Scientist: The target is a bacterial response regulator transcription factor.

Target sequence: MPEYLLLATDDDRQAEEVEATLARATTVVRRVRTGAEVRRECEQSLPDLVLLDLQIGNQGGMAVCMDLRLEEGAGRLGHVPVLMLLDRRPDVFLAKRSGAEGWLIKPLDSIRLRQAARALLAGDTYHDATGAPPPDTPARPEAPATDAEVG

Starting binder: GLEELEELIERADERFERLIEEAAKKDPESRERAAMLFHVFRKKARGVIRQARAMEAAGEFDEEFYERYREFLEQALEVLEGKIREYMSR

A model of the two together, with the target as the first chain:
């Protein structure tokens, strides 16, 4: 059965890039343009991965991710990995708080996009470090987002 | 800035308290649900404000960070309030 990826973005150019990179004989990419559509699509057929644009209009990407985690915690939805598509580095901390397993910082490219999708589909995380300075000393790992998922 | 973010959290707390009171008028399960969702909001807000304060102390909490953190809290409030209202409409 082919992999099913759900892309949530209202940016047509971004959608074309993602589809061109990830849609293959073994991978179907379905696109929605609004945050409200994401939960409905997940309820009808749970994707293997959600790629979620932060700046999606109707219900922003952080809200969508939180909603999916709340539905999962309530037992109404299965778990689906979320890859956030972020504009600026300030959003990294917030992506963790929304429950996403990974993120990419725009602009996207085919190499990082494939790497992130593969990692999340395999049950791993992907934390894009594009443009981040290396730490001067080893930093204590930030605790995983452990928001209680409320049913 | 940071002060506006703290004010947002205070206003959100007041909104949740009113929602809990409304839910209590319906039944105890609705009240408990509202209280649990308020707890979720407070946990997210505490994480955001702790980070914002640390960044402010380091001179790194600029307007762009404020705008993104404010938007996150507003989105969290909207989602959680929506869930409370959905439960109360059943």
């Amino acid at each position: 059965m082919p992999e099913y990826l759900l892309l949530a973005t209202d940016d047509d150019r971004q959608a074309e890039e993602v589809e061109a990179t990830l849609a293959r004989a073994t991978t179907v990419v379905r696109r929605v343009r609004t945050g409200a559509e994401v939960r409905r699509e997940c309820e009808q057929s749970l994707p293997d991965l959600v790629l979620l644009d932060l700046q999606i209009g109707n219900q922003g990407g952080m809200a969508v991710c939180m909603d999916l985690r709340l539905e999962e915690g309530a037992g109404r939805l299965g778990h689906v990995p979320v890859l956030m598509l972020l504009d600026r580095r300030p959003d990294v901390f917030l992506a963790k708080r929304s429950g996403a397993e990974g993120w990419l910082i725009k602009p996207l490219d085919s190499i990082r996009l494939r790497q992130a999708a593969r990692a999340l589909l395999a049950g791993d995380t992907y934390h894009d470090a594009t443009g981040a300075p290396p730490p001067d000393t080893p930093a204590r790992p930030e605790a995983p987002a452990t928001d209680a998922e409320v049913g | 800035g940071l002060e506006e973010l703290e004010e947002l959290i205070e206003r959100a707390d007041e909104r949740f308290e009113r929602l809990i009171e409304e839910a209590a008028k319906k039944d105890p399960e609705s009240r408990e649900r509202a209280a649990m969702l308020f707890h979720v909001f407070r946990k997210k807000a505490r994480g955001v404000i702790r980070q914002a304060r640390a960044m402010e102390a380091a001179g790194e909490f600029d307007e762009e960070f404020y705008e993104r953190y404010r938007e996150f809290l507003e989105q969290a409030l909207e989602v959680l309030e929506g869930k409370i209202r959905e439960y109360m409409s059943r």

Colleague: All structures and outcomes here come from a prediction model and its scoring of the interface, not from measurement.

Scientist: The first trial on the binder is V40Y+K43Q+K83T. V40 and K43, in helix 2, have no steady contacts. K83, in helix 3, forms salt bridges with target D67 and E71 and touches L70, near R39 and R76. What happens?

Colleague: Predicted affinity falls sharply, and the binder cannot be placed reliably. Losing the salt bridges may matter, but the replacements can't be separated.

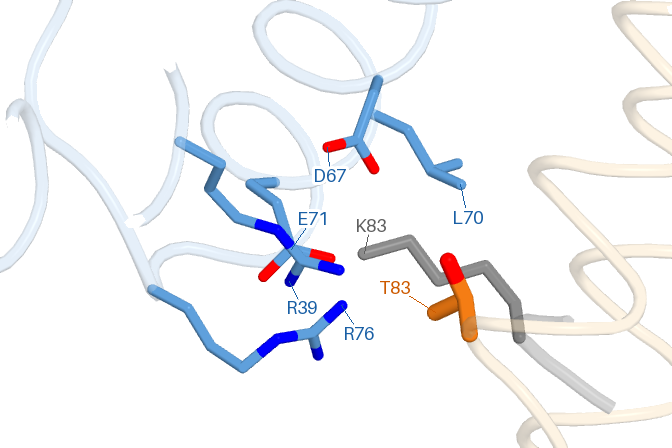
K83T near target R39, D67, L70, E71 and R76, with the old side chain gray, the new orange and the target blue. Each close-up shows one of several predicted models, with close polar atoms joined by dashes; the text goes by what most predictions agree on, which may be fewer bonds.

Scientist: And E64D+Y69V+F72K, in helix 3? E64 contacts target R88 and P90, Y69 rests on F93 and L94, and F72 nestles among M62, M66, L94, R97 and S98.

Colleague: That is predicted to destabilize the complex severely, leaving no dependable pose. Shrinking one aromatic and charging the other probably spoils the hydrophobic fit.

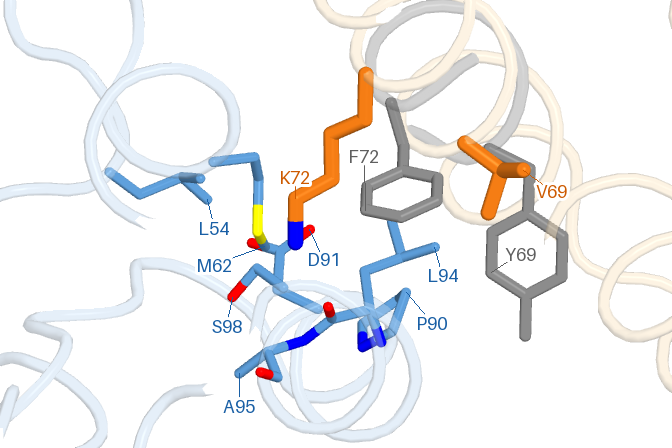
F72K and Y69V overlaid on the earlier pose, near target M62, P90, L94 and S98.

Scientist: What about K44S+F65M+Q75R? K44, in helix 2, touches target M66 and hydrogen-bonds to R97's backbone. In helix 3, F65 meets target P90, and Q75 bonds to A63's backbone.

Colleague: It is far inferior by the score, with no trustworthy placement. Serine may be too short, or arginine too bulky.

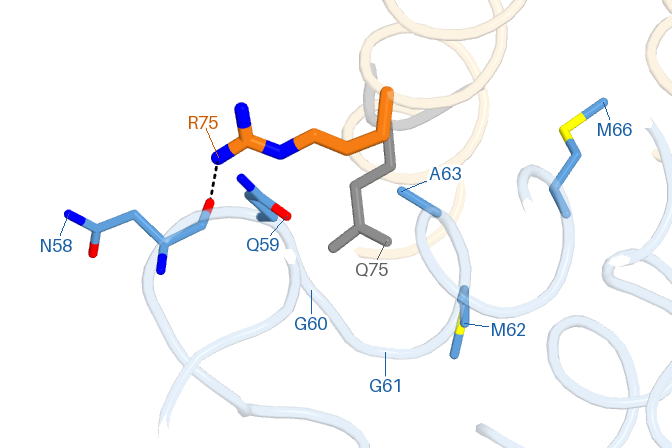
Q75R beside target Q59, G60, M62, A63 and M66.

Scientist: Next is V40L+E64I+F65Y, which changes the free V40 and both residues lying against target P90.

Colleague: Predicted affinity is essentially unchanged, so the baseline stays. L40 grazes target L70, while I64 and Y65 still meet P90. The salt bridge to target R88 goes, so it seems dispensable here.

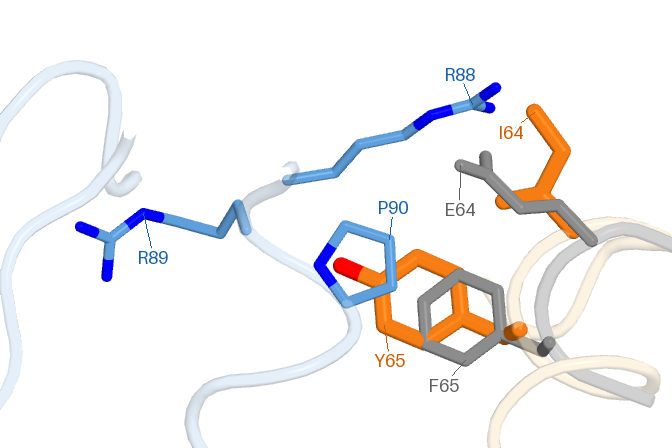
E64I and F65Y beside target R88, R89 and P90.

Scientist: R33Y+K43G? Both sit in helix 2 without steady target contacts.

Colleague: The modelled interaction gets much weaker, and the pose is uncertain. Lost contacts don't explain it, though glycine can loosen a helix.

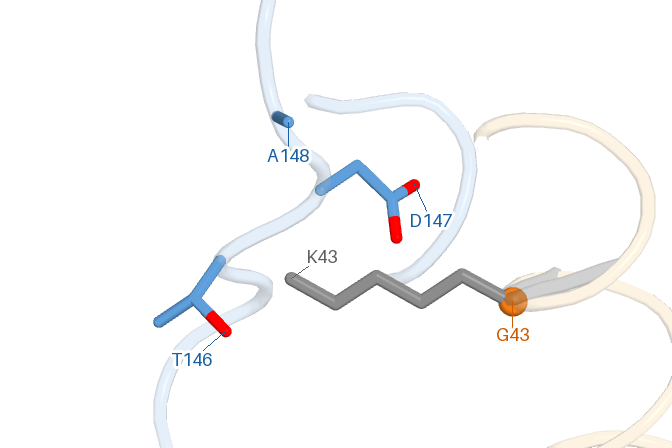
K43G overlaid on the earlier pose, near target T146, D147 and A148.

Scientist: How about V40P+L80I? V40 is free, and L80, in helix 3, leans on target L70.

Colleague: This is expected to be a far weaker binder, with no credible pose. Proline lacks the backbone hydrogen a helix needs, making it the likelier cause.

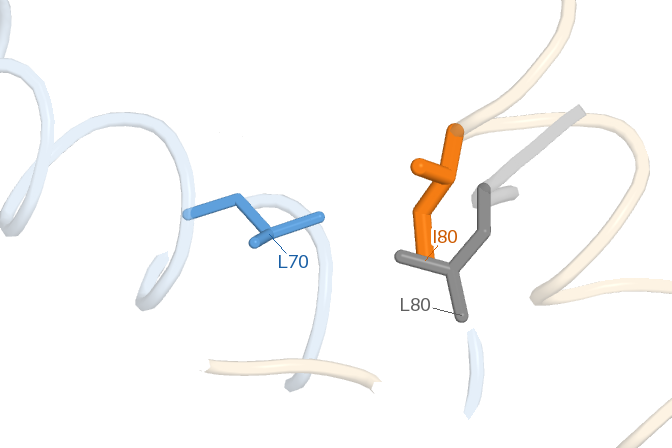
L80I next to target L70.

Scientist: Then G47E+F65T. G47, in helix 2, only brushes target F93 and R97, while F65 covers P90.

Colleague: The pair is predicted to stabilize the complex and becomes the baseline. E47 lies along target R97, forms a salt bridge with it and hydrogen-bonds to T146. T65 bonds to target R88. Both plausibly give a target arginine a polar partner.

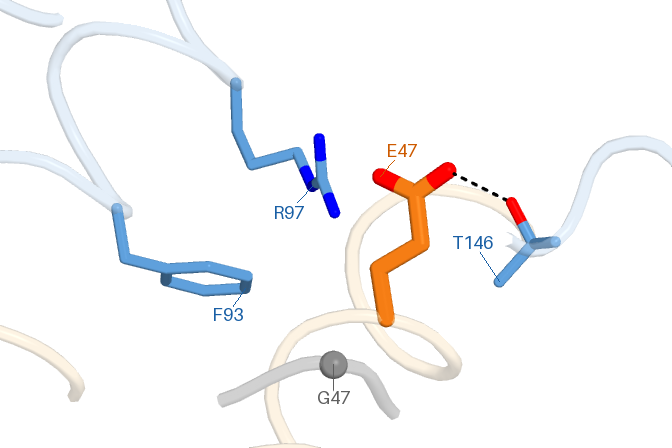
G47E with target F93, R97 and T146.

Scientist: What of Q51E+D62S+R68Q? Q51, in helix 2, touches target F93 and the tail from P141 to A143. Loop residue D62 skims target R88, and R68, in helix 3, pairs with D91.

Colleague: Predicted affinity drops steeply. The pose shifts, E51 pairs with target R97 in place of E47, and S62 has no steady partner. Q68 reaches target P90 and F93 but gives up the D91 salt bridge, which may have held the binder in position.

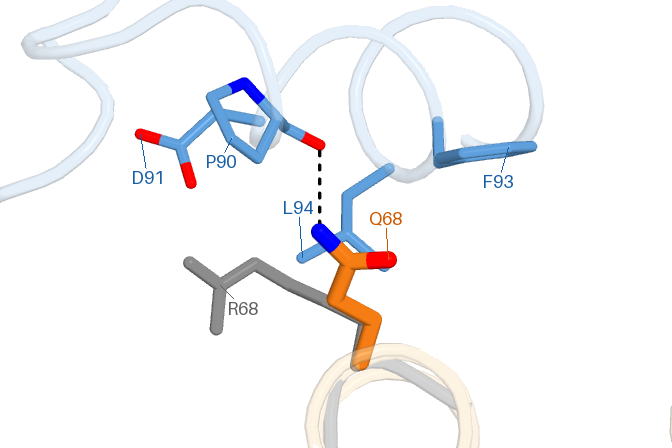
R68Q near target P90, D91, F93 and L94, with the old binder overlaid on the new pose.

Scientist: And Q51W+M55K+E71W? Besides Q51's contacts, M55 in helix 2 grazes target P141, and E71 in helix 3 grazes M62.

Colleague: By the score it is greatly inferior, and no pose is convincing. The bulky tryptophans might crowd the interface.

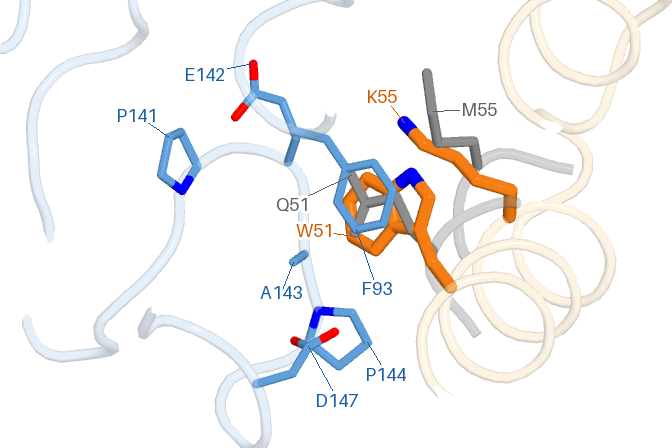
Q51W and M55K near target F93 and P141 to P144.

Scientist: Now L2V+V40Y+V79L. L2, in helix 1, and V40 have no steady partners. V79, in helix 3, touches target A63 and D67.

Colleague: The modelled interaction gets stronger, and this is the new baseline. Y40 reaches target M66, L70 and V150, L79 meets M66 and D67, and V2 stays free. The larger side chains likely cover the hydrophobic patch better. V40Y was also in the first trial, so its companions there look more responsible for that loss.

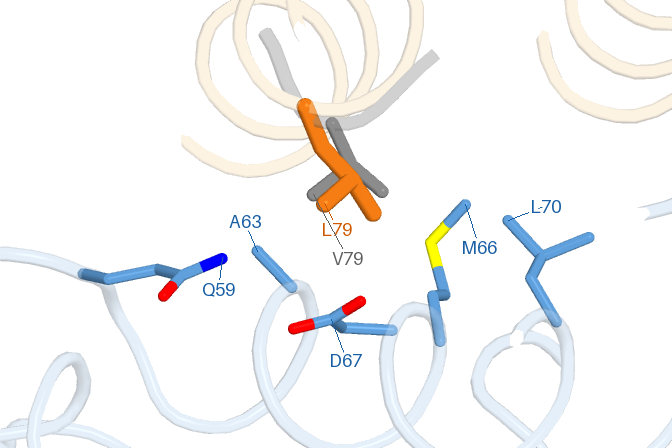
V79L beside target A63, M66, D67 and L70.

Scientist: Q51W+A54D+E64P? Q51 contacts target F93, E142 and A143's backbone, A54 in helix 2 touches P141, and E64 pairs with R88.

Colleague: It is expected to be a weaker binder. W51 meets target F93 and P141 but loses the hydrogen bond, D54 loses contact, and P64 hardly reaches R88. Proline may also strain helix 3.

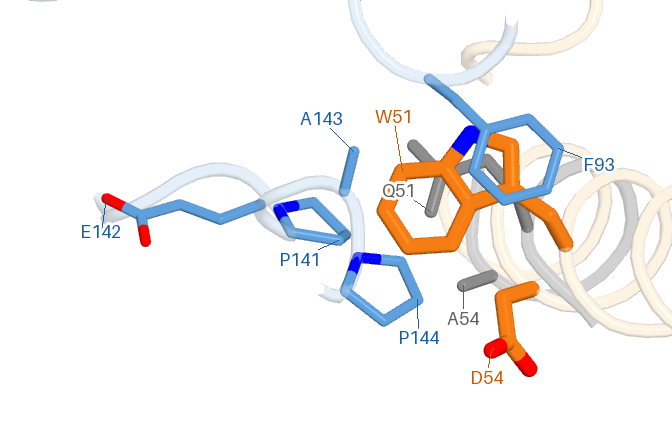
Q51W and A54D near target F93, P141, E142 and A143.

Scientist: What about Q51H+T65W, replacing the residues that hydrogen-bond to target A143 and R88?

Colleague: Predicted affinity falls. The pose moves, H51 keeps only target F93, and W65 lies against P90 and R140. The added bulk apparently doesn't repay the lost hydrogen bonds.

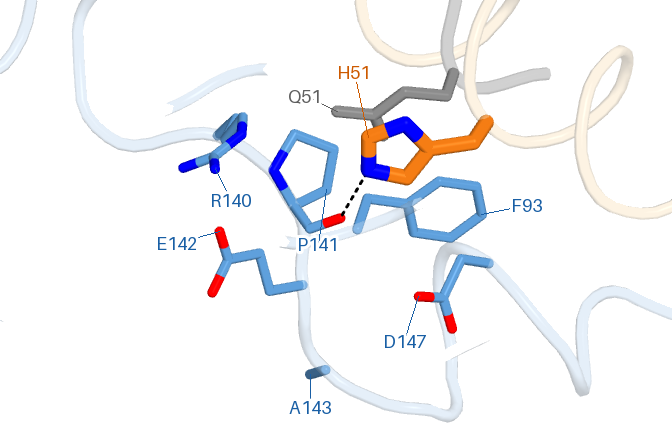
Q51H near target F93, E142 and A143.

Scientist: Next, R50T+R68V+K83E. R50, in helix 2, skims target A143 and P144. R68 bonds to target Q55 and D91, and K83 to D67 and E71.

Colleague: These are predicted to destabilize the complex. The binder shifts, T50 loses contact, and V68 just brushes target D91 and L94. E83 pairs with target R76 but sits near the like-charged E71. The target's acidic residues probably prefer the original positive partners.

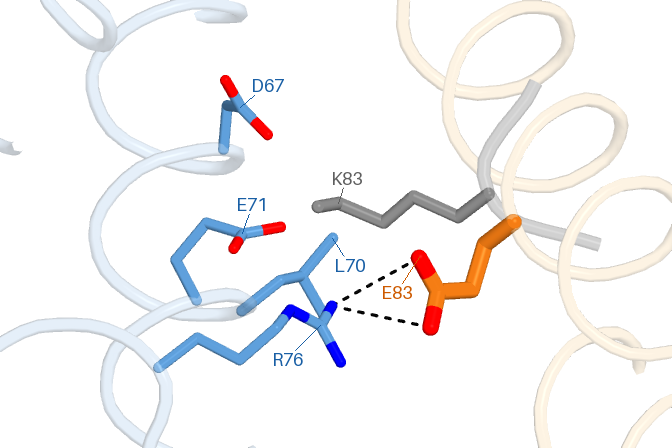
K83E among target D67, L70, E71 and R76.

Scientist: And K44R+Q51M+D62E? K44 bonds to target R97's backbone and D147, Q51 to A143's backbone, and D62 now pairs with R88.

Colleague: The result is inferior by the score. E62 keeps its salt bridge, but R44 scarcely meets target R97 and M51 retains only F93. Losing the backbone hydrogen bonds is a plausible cause.

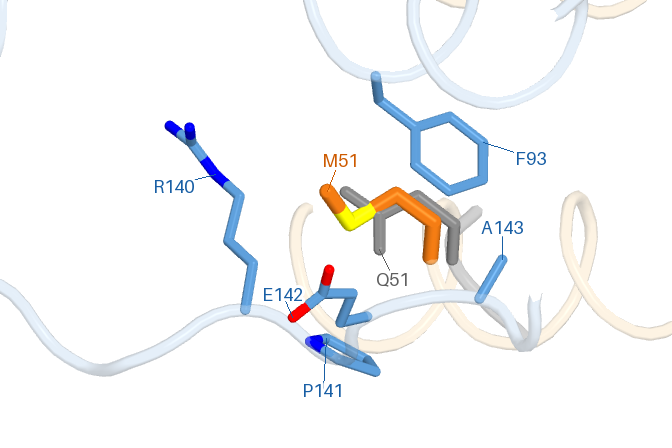
Q51M near target F93, P141, E142 and A143.

Scientist: K44Q+T65D+L80T? K44 holds target R97 and D147, T65 hydrogen-bonds to R88, and L80 now only grazes L70.

Colleague: Predicted affinity rises, and the baseline takes all three. Q44 keeps the backbone bond and adds one to target R97's side chain, although E47's salt bridge there goes. D65 pairs with target R88, and T80 still grazes L70. A less positive binder surface may suit these arginines.

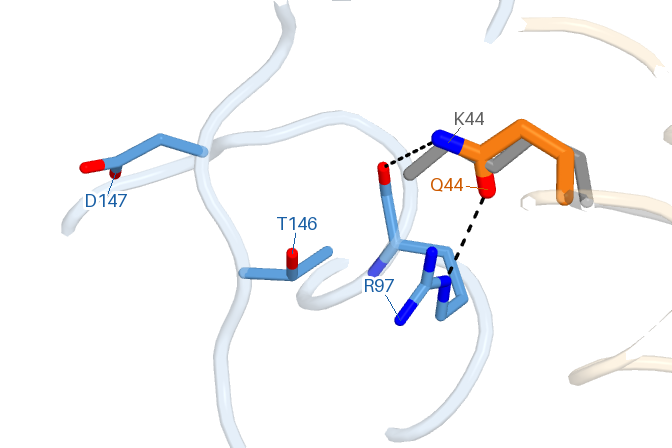
K44Q with target R97, T146 and D147.

Scientist: How about E22R+R33Y+E64M? E22, in helix 1, and R33 have no steady contacts, while E64 pairs with target R88.

Colleague: This is expected to be a stronger binder, so it becomes the baseline. Y33 hydrogen-bonds to target R76, M64 lies along R88, and R22 stays free. With D65 supplying a negative charge, E64's may be redundant. The gain also points to K43G as the trouble in the earlier R33Y trial.

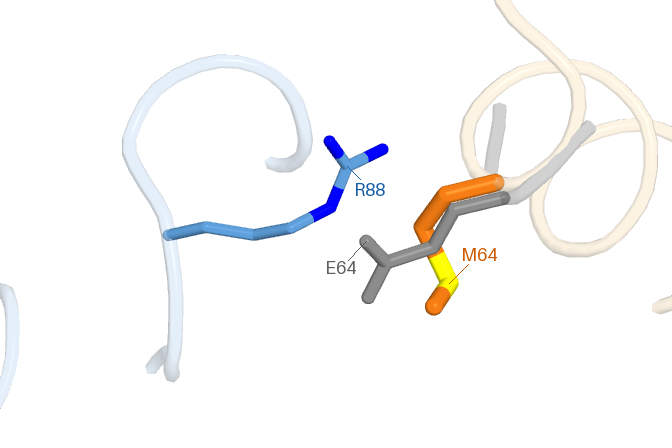
E64M beside target R88.

Scientist: Then Q44L+M64E+L79M. Q44 hydrogen-bonds to target R97, M64 rests on R88, and L79 touches M66, D67 and L70.

Colleague: The modelled interaction weakens. E64 regains its salt bridge and M79 adds target A63, but L44 cannot make glutamine's hydrogen bonds, and binder Y40 leaves target M66. Those losses may outweigh the gains.

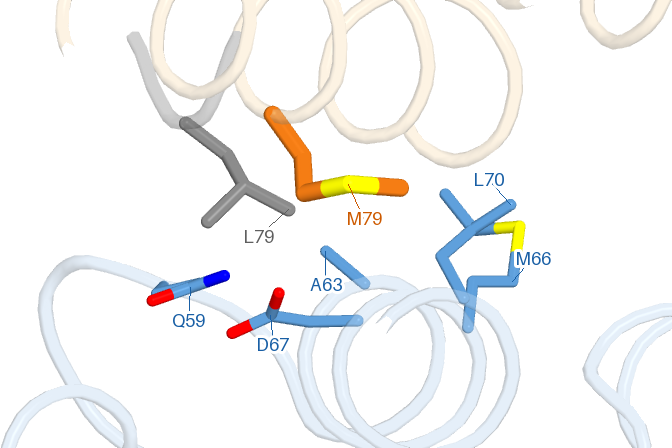
L79M beside target A63, M66, D67 and L70.

Scientist: And L37Y+M64Q+Y69S? L37, in helix 2, touches target L70, M64 meets R88, and Y69 covers F93 and L94.

Colleague: Predicted affinity declines. Y37 keeps target L70 and Q64 hydrogen-bonds to R88, but S69 barely reaches L94. Losing the aromatic ring is the likeliest cause.

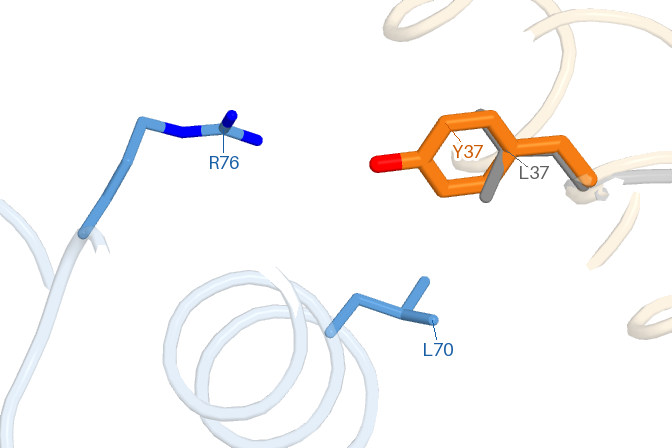
L37Y near target L70 and R76.

Scientist: Which design comes out best overall?

Colleague: The baseline reached with E22R+R33Y+E64M, which is far superior to the start by the score and has a confidently predicted interface.

Final binder: GVEELEELIERADERFERLIERAAKKDPESREYAAMLFHYFRKQAREVIRQARAMEAAGEFDEMDYERYREFLEQALELTEGKIREYMSR

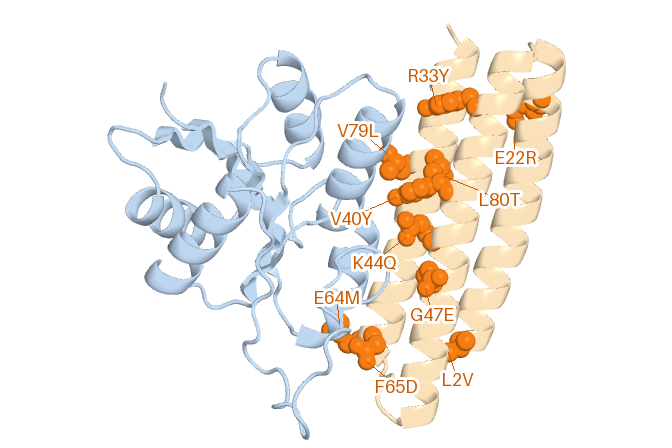
The final complex, with the target pale blue, the binder pale orange and side chains that differ from the start as orange spheres.

Scientist: So what does this target want from a binder?

Colleague: The predictions favor a hydrophobic centre on helices 2 and 3. Binder aromatics Y69 and F72 cover target F93, L94, M62 and M66, while L37, Y40, A76 and L79 cover the patch at M66 and L70.

Around it, they favor matched polar partners: binder R68 for target D91, K83 for D67 and E71, and K43 for E149. The target's arginines suit acidic or hydrogen-bonding side chains, with Q44 and E47 beside R97, D65 at R88 and Y33 at R76. Binder Q51 is best left in place against target F93, since every trial replacing it scores lower.

They disfavor introducing proline or glycine into the helices, shrinking the central aromatics, and removing the positive charges at binder positions 43, 68 and 83. Every trial combines replacements, so each single-position preference remains an inference.